Client: The target is a thioredoxin-dependent peroxiredoxin from Alphaproteobacteria.

Target sequence: MRLKIGDAITDMIIPDQDGQGVALSSLPGVHGAVIYFYPKDNTPGCTQEAKDFQCLVADFAQIGVNIVGVSRDAATAHVKFRTSQGLTFTLLSDQNGQLCEQFGVLREKTNFGKTAVGIVRSTFVVDTGGVVRKIYDDVRVKGHAEAVLADCRTLFAE

Starting binder: SEEEKKEKYEKILKQMRRALKKAIKYLEENPEASKEIYKLFKEMLKVVDENLNKEFKDKDLDDEIFNIGDDLYEYIKDNFKDPEYFLQ

In silico complex, binder last:
Amino acid sequence: MRLKIGDAITDMIIPDQDGQGVALSSLPGVHGAVIYFYPKDNTPGCTQEAKDFQCLVADFAQIGVNIVGVSRDAATAHVKFRTSQGLTFTLLSDQNGQLCEQFGVLREKTNFGKTAVGIVRSTFVVDTGGVVRKIYDDVRVKGHAEAVLADCRTLFAE
Amino acid sequence: SEEEKKEKYEKILKQMRRALKKAIKYLEENPEASKEIYKLFKEMLKVVDENLNKEFKDKDLDDEIFNIGDDLYEYIKDNFKDPEYFLQ
Repeated sequence: MRLKIGDAITDMIIPDQDGQGVALSSLPGVHGAVIYFYPKDNTPGCTQEAKDFQCLVADFAQIGVNIVGVSRDAATAHVKFRTSQGLTFTLLSDQNGQLCEQFGVLREKTNFGKTAVGIVRSTFVVDTGGVVRKIYDDVRVKGHAEAVLADCRTLFAE
Repeated sequence: SEEEKKEKYEKILKQMRRALKKAIKYLEENPEASKEIYKLFKEMLKVVDENLNKEFKDKDLDDEIFNIGDDLYEYIKDNFKDPEYFLQ
């Protein structure tokens, strides 16, 4: 069953870029978290998406929202990606795919004539209780991070 | 069969290599092109070439190459003029 707006995420421990176990319940800031899922470190689309979110980190912080990126790359790859692109937000290493499975972002995809299960680019906004407040499915990178910020400003203006 | 899987894998890699070579040439000819994007395309081409030159393993069909191809395909579609030229 897919996560829906209003569902509470189930807590779990996932390693961050430094290999340290991070509980999902610790991800939100004062008001919430943006948890975005992307296919692969150091590819053009994923790099642009990360840089777009990085440009807005201070704006998200002003409204109490942490940014978290998730892919199935190893933690050591995440360290290199963060360093090379100047990223300051957490990247979670979901090598076994359990976090992706809970969020329902692993689906059959076809590209270059090959069909396989892969991450569909997706973004979730959760509040401090881990309740899903917004879902972006099958994301196109252009303009996405700014749209998420605008929506978070509306969601958390209360 | 194993041989059929190998041939399909190599066909996918060759399609990706063709797309990457076209994209790299396009970026080299455009003074406004991002140096960072160019570097990433060059690194992806290196990975694809290395996989074409190594022994096929069944796991290779469902791993890192697929994810690279997915991002490459989406990026070309969203950011390049006449994406069909690059993807064919």

Consultant: All structures and binding effects here are computed predictions, not experimental measurements.

Client: What does N67D, in the binder's third helix, do?

Consultant: The predicted effect is positive, so this candidate becomes the reference, the design that further replacements build on and are compared with. Asparagine rests against target K40. Aspartate keeps that contact and adds a salt bridge to target R72. A short polar side chain seems to suit these basic neighbours, though the bridge itself need not be the cause.

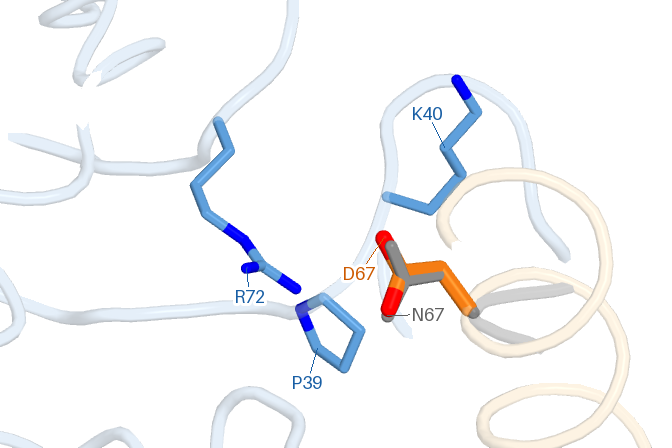
N67D, with the old side chain in gray, the new one in orange, and target P39, K40 and R72 in blue. Throughout, dashed lines are the polar contacts of just the one model drawn; the discussion ignores those that don't recur across predictions.

Client: And F66A, next door?

Consultant: It is predicted to destabilize the complex greatly, so F66 stays. The ring lies against target K109, N111, K114 and A116, whereas alanine only grazes that strand region. Losing so much buried surface probably outweighs a new hydrogen bond from binder D70 to target N111.

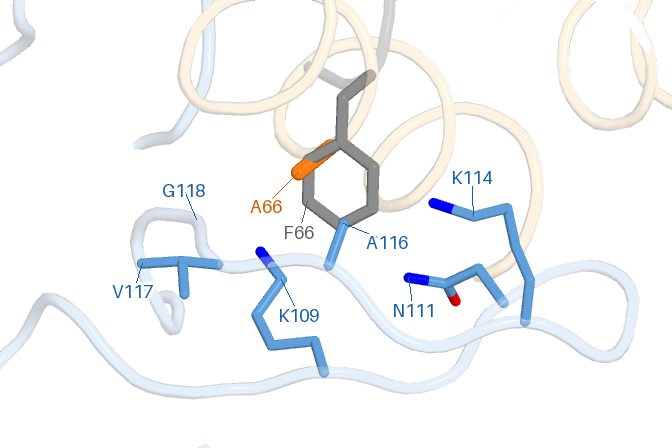
F66A beside target K109, N111, K114 and A116.

Client: How about D70S, a turn further along?

Consultant: This replacement is predicted to stabilize the complex and joins the reference. Aspartate forms a salt bridge with target K109; serine hydrogen-bonds to that lysine instead, and the position gains a backbone hydrogen bond with target N111. A small neutral group may fit more easily here and cost less to strip of water.

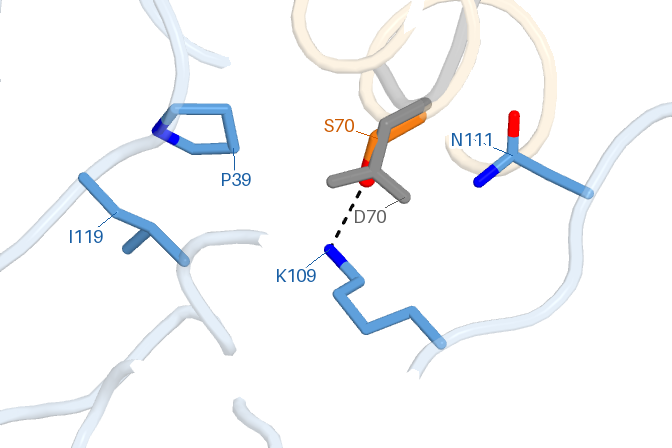
D70S with target K109 and N111.

Client: What about the same exchange at the next position, D71S?

Consultant: The predicted effect is negative, and the reference keeps D71. Its carboxylate hydrogen-bonds to target T43 and the backbone of G45 and C46, and pairs with target R121. Serine holds on to T43 alone, and binder E74 also loses its salt bridge to target K109. Serine presumably lacks the reach and charge to tie this network together.

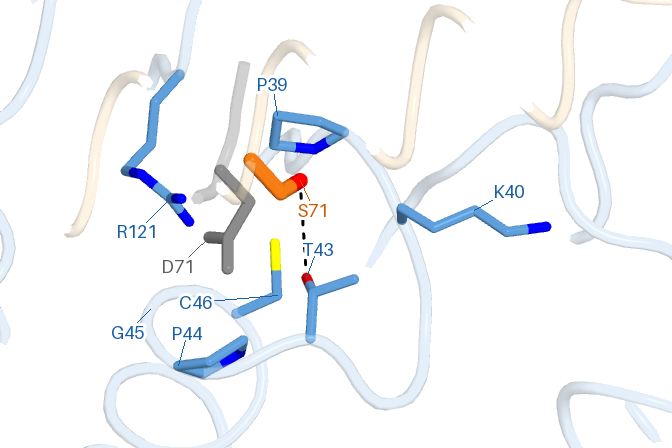
D71S with target T43, G45, C46 and R121.

Client: How does D67F fare?

Consultant: Its predicted effect is strongly negative, so D67 remains. Phenylalanine leaves target K40 and R72 to lie against V117 and G118. Elsewhere, binder M16 and A19 lose target F112, and binder D71 no longer sits snugly against target C46. That suggests the bulky ring disturbs the binder's seating.

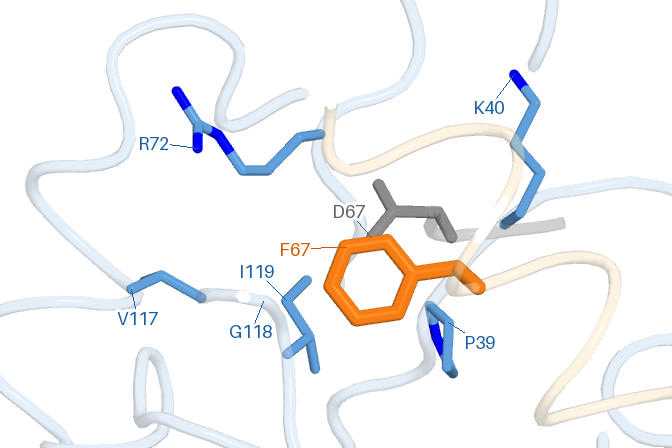
D67F among target K40, R72, V117 and G118.

Client: And Y73F, also in the third helix?

Consultant: It is predicted to destabilize the complex and is set aside. Tyrosine touches target N111 and F112, while phenylalanine retains only F112. Binder M16 and A19 again lose F112, and binder D67 loses target K40. The hydroxyl may help position the target loop that carries F112.

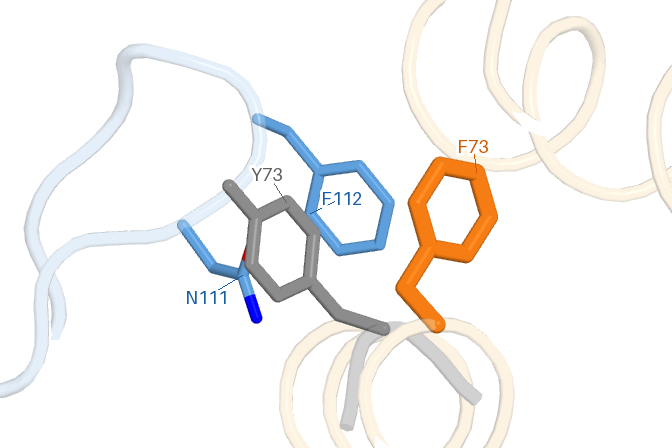
Y73F next to target N111 and F112.

Client: What happens with K8E/Q15E/D63Q, spanning the first and third helices?

Consultant: Together they have a positive predicted effect, and all three enter the reference. Q63 gives up aspartate's salt bridge with target R72 but stays against it, and hydrogen-bonds to the backbone of target V117. E8 skims target G113 and K114, where lysine had no lasting contact, and E15 touches target F112 more lightly than glutamine did. Glutamine's longer reach at 63 could help, but no replacement can be credited alone.

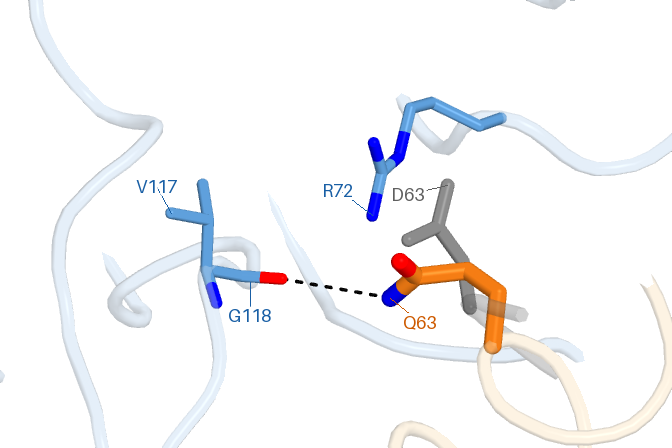
D63Q with target R72, V117 and G118.

Client: What does E64L do in the third helix?

Consultant: The predicted effect is negative, so E64 is retained. Both side chains lean on target K40, but only glutamate makes a salt bridge with it. Nonpolar contact apparently does not make up for that pairing in this candidate.

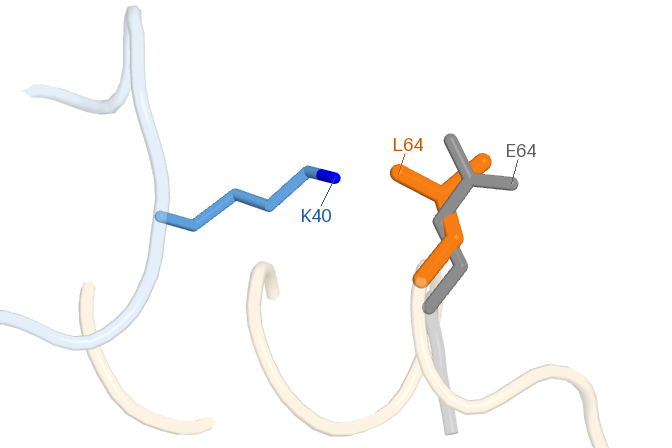
E64L beside target K40.

Client: And D71F?

Consultant: It is predicted to destabilize the complex severely, leaving the reference unchanged. The binder cannot be placed reliably, so there are no new contacts to interpret. A ring cannot reproduce aspartate's polar bonds to target T43, G45, C46 and R121, and probably crowds the site.

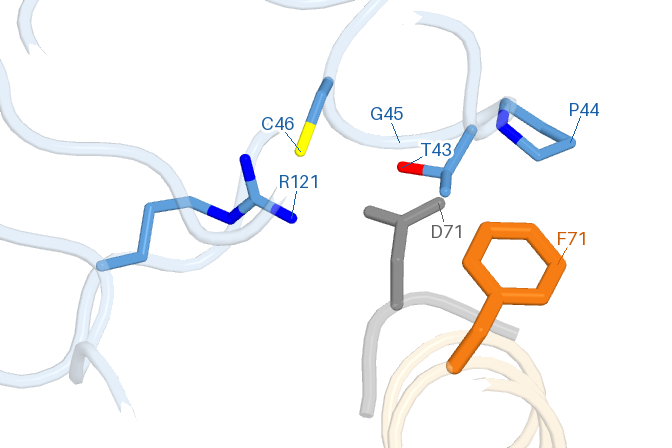
D71F with target T43, G45, C46 and R121.

Client: How does D67S compare?

Consultant: The predicted effect is about neutral, and the reference keeps D67. Serine still meets target K40 but has no salt bridge to target R72. Binder Q63 now hydrogen-bonds to R72 instead of target V117, which may compensate. With Q63 present, being small and polar seems to matter more at 67 than being charged.

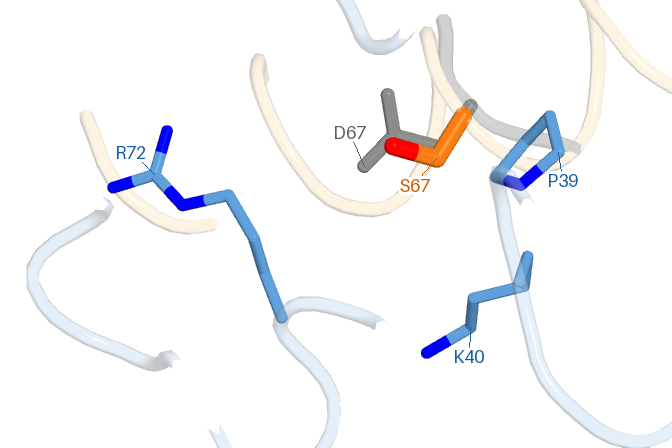
D67S near target P39, K40 and R72.

Client: What about E64G/F66I/G69S, all in the third helix?

Consultant: Predicted stability is essentially unchanged, so none is adopted. Glycine loses the salt bridge to target K40, and isoleucine keeps only target A116 among the ring's partners. Meanwhile S69 settles against target F112, which glycine merely brushed, and binder E15 also engages F112. Gains may offset losses, but the separate effects are unknown.

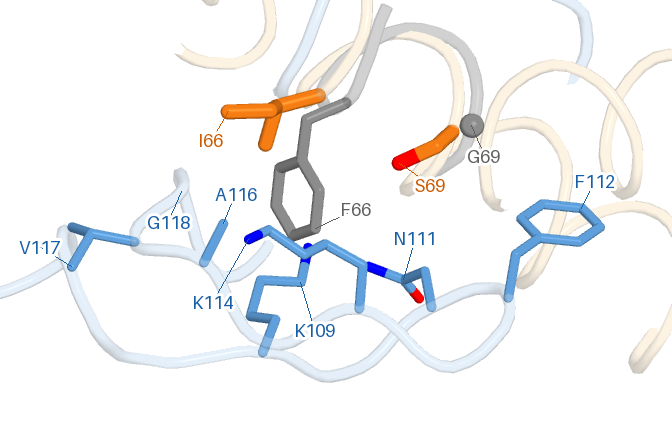
F66I/G69S with target K109, N111, F112, K114 and A116.

Client: And G69R/D71F/Y73L, along the same helix?

Consultant: The predicted effect is strongly negative, and the candidate is dropped. No trustworthy arrangement of the complex emerges. In the reference, G69 and Y73 face target N111 and F112, while D71 holds its polar network. D71F is already very damaging alone, so this says little about the other replacements.

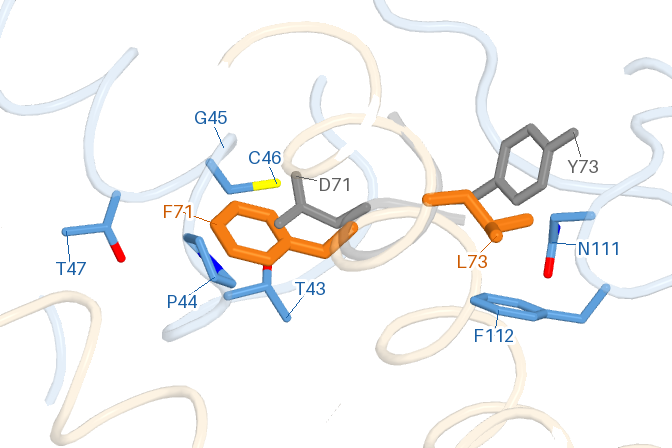
D71F/Y73L laid onto the reference's pose, with target T43, G45, C46, N111 and F112.

Client: What comes of A23L/D67N/Y73N?

Consultant: This candidate is predicted to destabilize the complex greatly and is not kept. Position 23, in the first helix, has no stable target contact either way. N67 loses the salt bridge to target R72, and N73 scarcely reaches target N111 and F112. Binder Q63, E64 and F66 also lose interactions, although D78 gains some. Removing the tyrosine ring is a plausible contributor, but it is not isolated here.

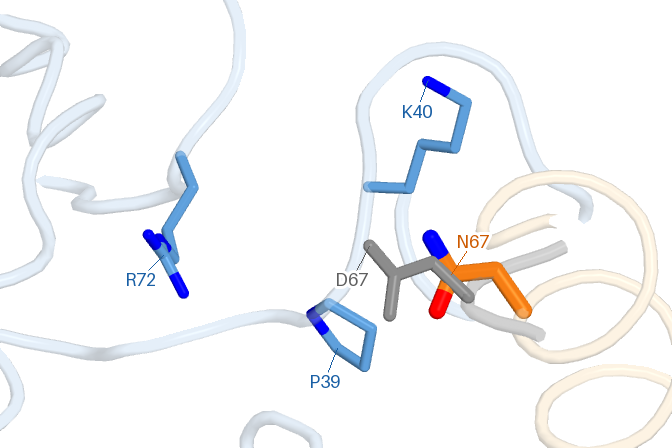
D67N near target P39, K40 and R72.

Client: How about Y75Q, further along the third helix?

Consultant: A large negative effect is predicted, so Y75 stays. Tyrosine covers target P44 and G45 at the start of a helix; with glutamine, the binder's placement is too uncertain to assign contacts. Aromatic rings stack well on proline, and a flexible amide probably cannot supply that flat surface.

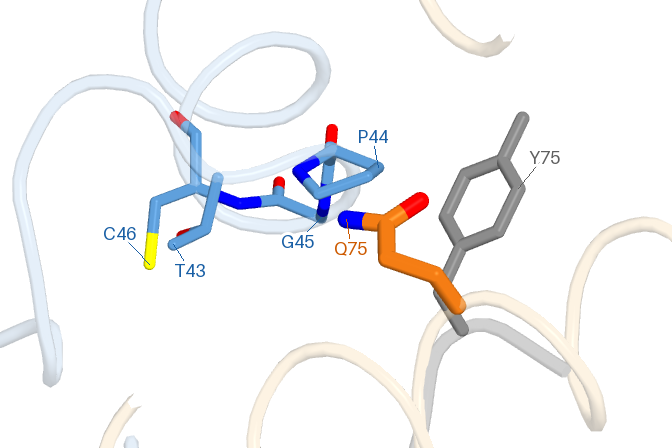
Y75Q laid onto the reference's pose, with target P44 and G45.

Client: And M44L/G69Q/D71F, across the second and third helices?

Consultant: The combination is predicted to destabilize the complex severely, and the reference stands. Binder M44 originally touches target P44, and binder G69 lies near target N111 and F112, but the candidate has no dependable docked structure to compare. Losing D71's network could suffice as an explanation, leaving M44L and G69Q unresolved.

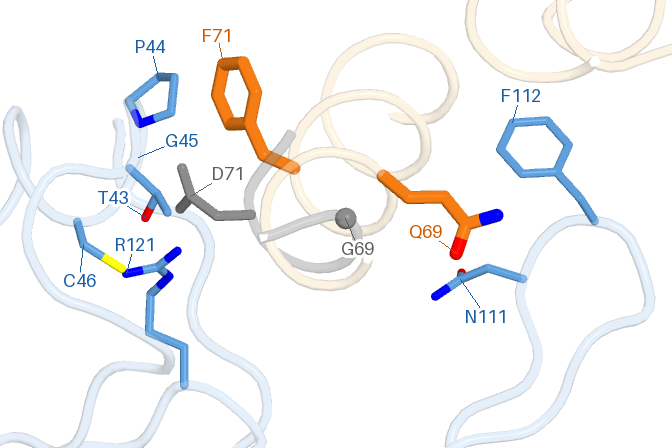
G69Q/D71F with target T43, C46, N111, F112 and R121.

Client: What does D62E do?

Consultant: Its predicted effect is roughly neutral, so D62 remains. Neither acid makes a persistent target contact from this third-helix position, which probably explains why the extra length matters little.

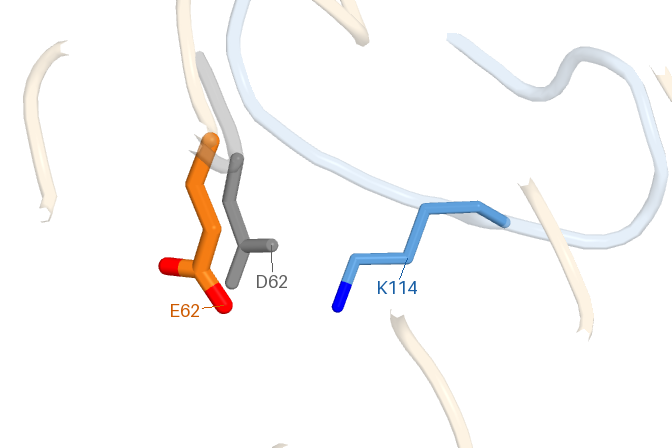
D62E with target K114.

Client: Which design is best overall?

Consultant: The reference carrying K8E/Q15E/D63Q/N67D/D70S. It is predicted to form a much more stable complex than the starting binder, with a confidently modelled interface.

Final sequence: SEEEKKEEYEKILKEMRRALKKAIKYLEENPEASKEIYKLFKEMLKVVDENLNKEFKDKDLDQEIFDIGSDLYEYIKDNFKDPEYFLQ

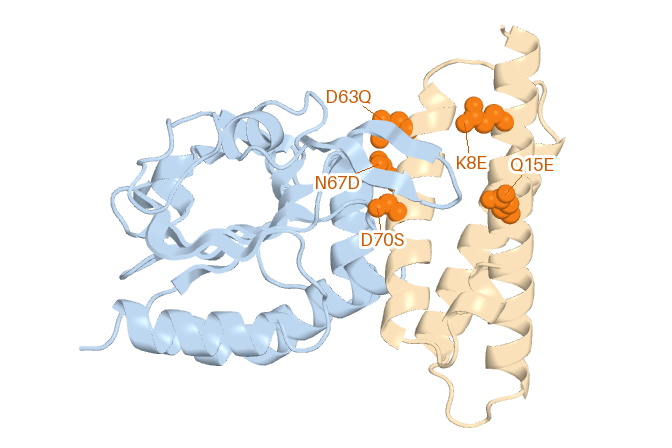
The whole final complex, with the target pale blue, the binder pale orange, and side chains that differ from the start as orange spheres.

Client: So what does this target want from a binder?

Consultant: The predictions favor an interface carried by the third helix. They favor aspartate at 71 for target T43, G45, C46 and R121, tyrosine at 75 over target P44 and G45, and tyrosine at 73 against target N111 and F112. Position 66 suits a substantial hydrophobic side chain, with isoleucine tolerated in one combination. Small polar residues suit 67 and 70, glutamate is preferred to leucine at 64, and Q63 is favored together with E8 and E15.

In the modelled complex, binder I37, L40, F41 and M44 surround target P44, while binder M16, A19, L72 and L87 meet target F112, though their individual contributions are untested. The predictions argue against a bulky ring at 67 or 71, shrinking 66 to alanine or 71 to serine, and giving up either tyrosine, even just the hydroxyl at 73.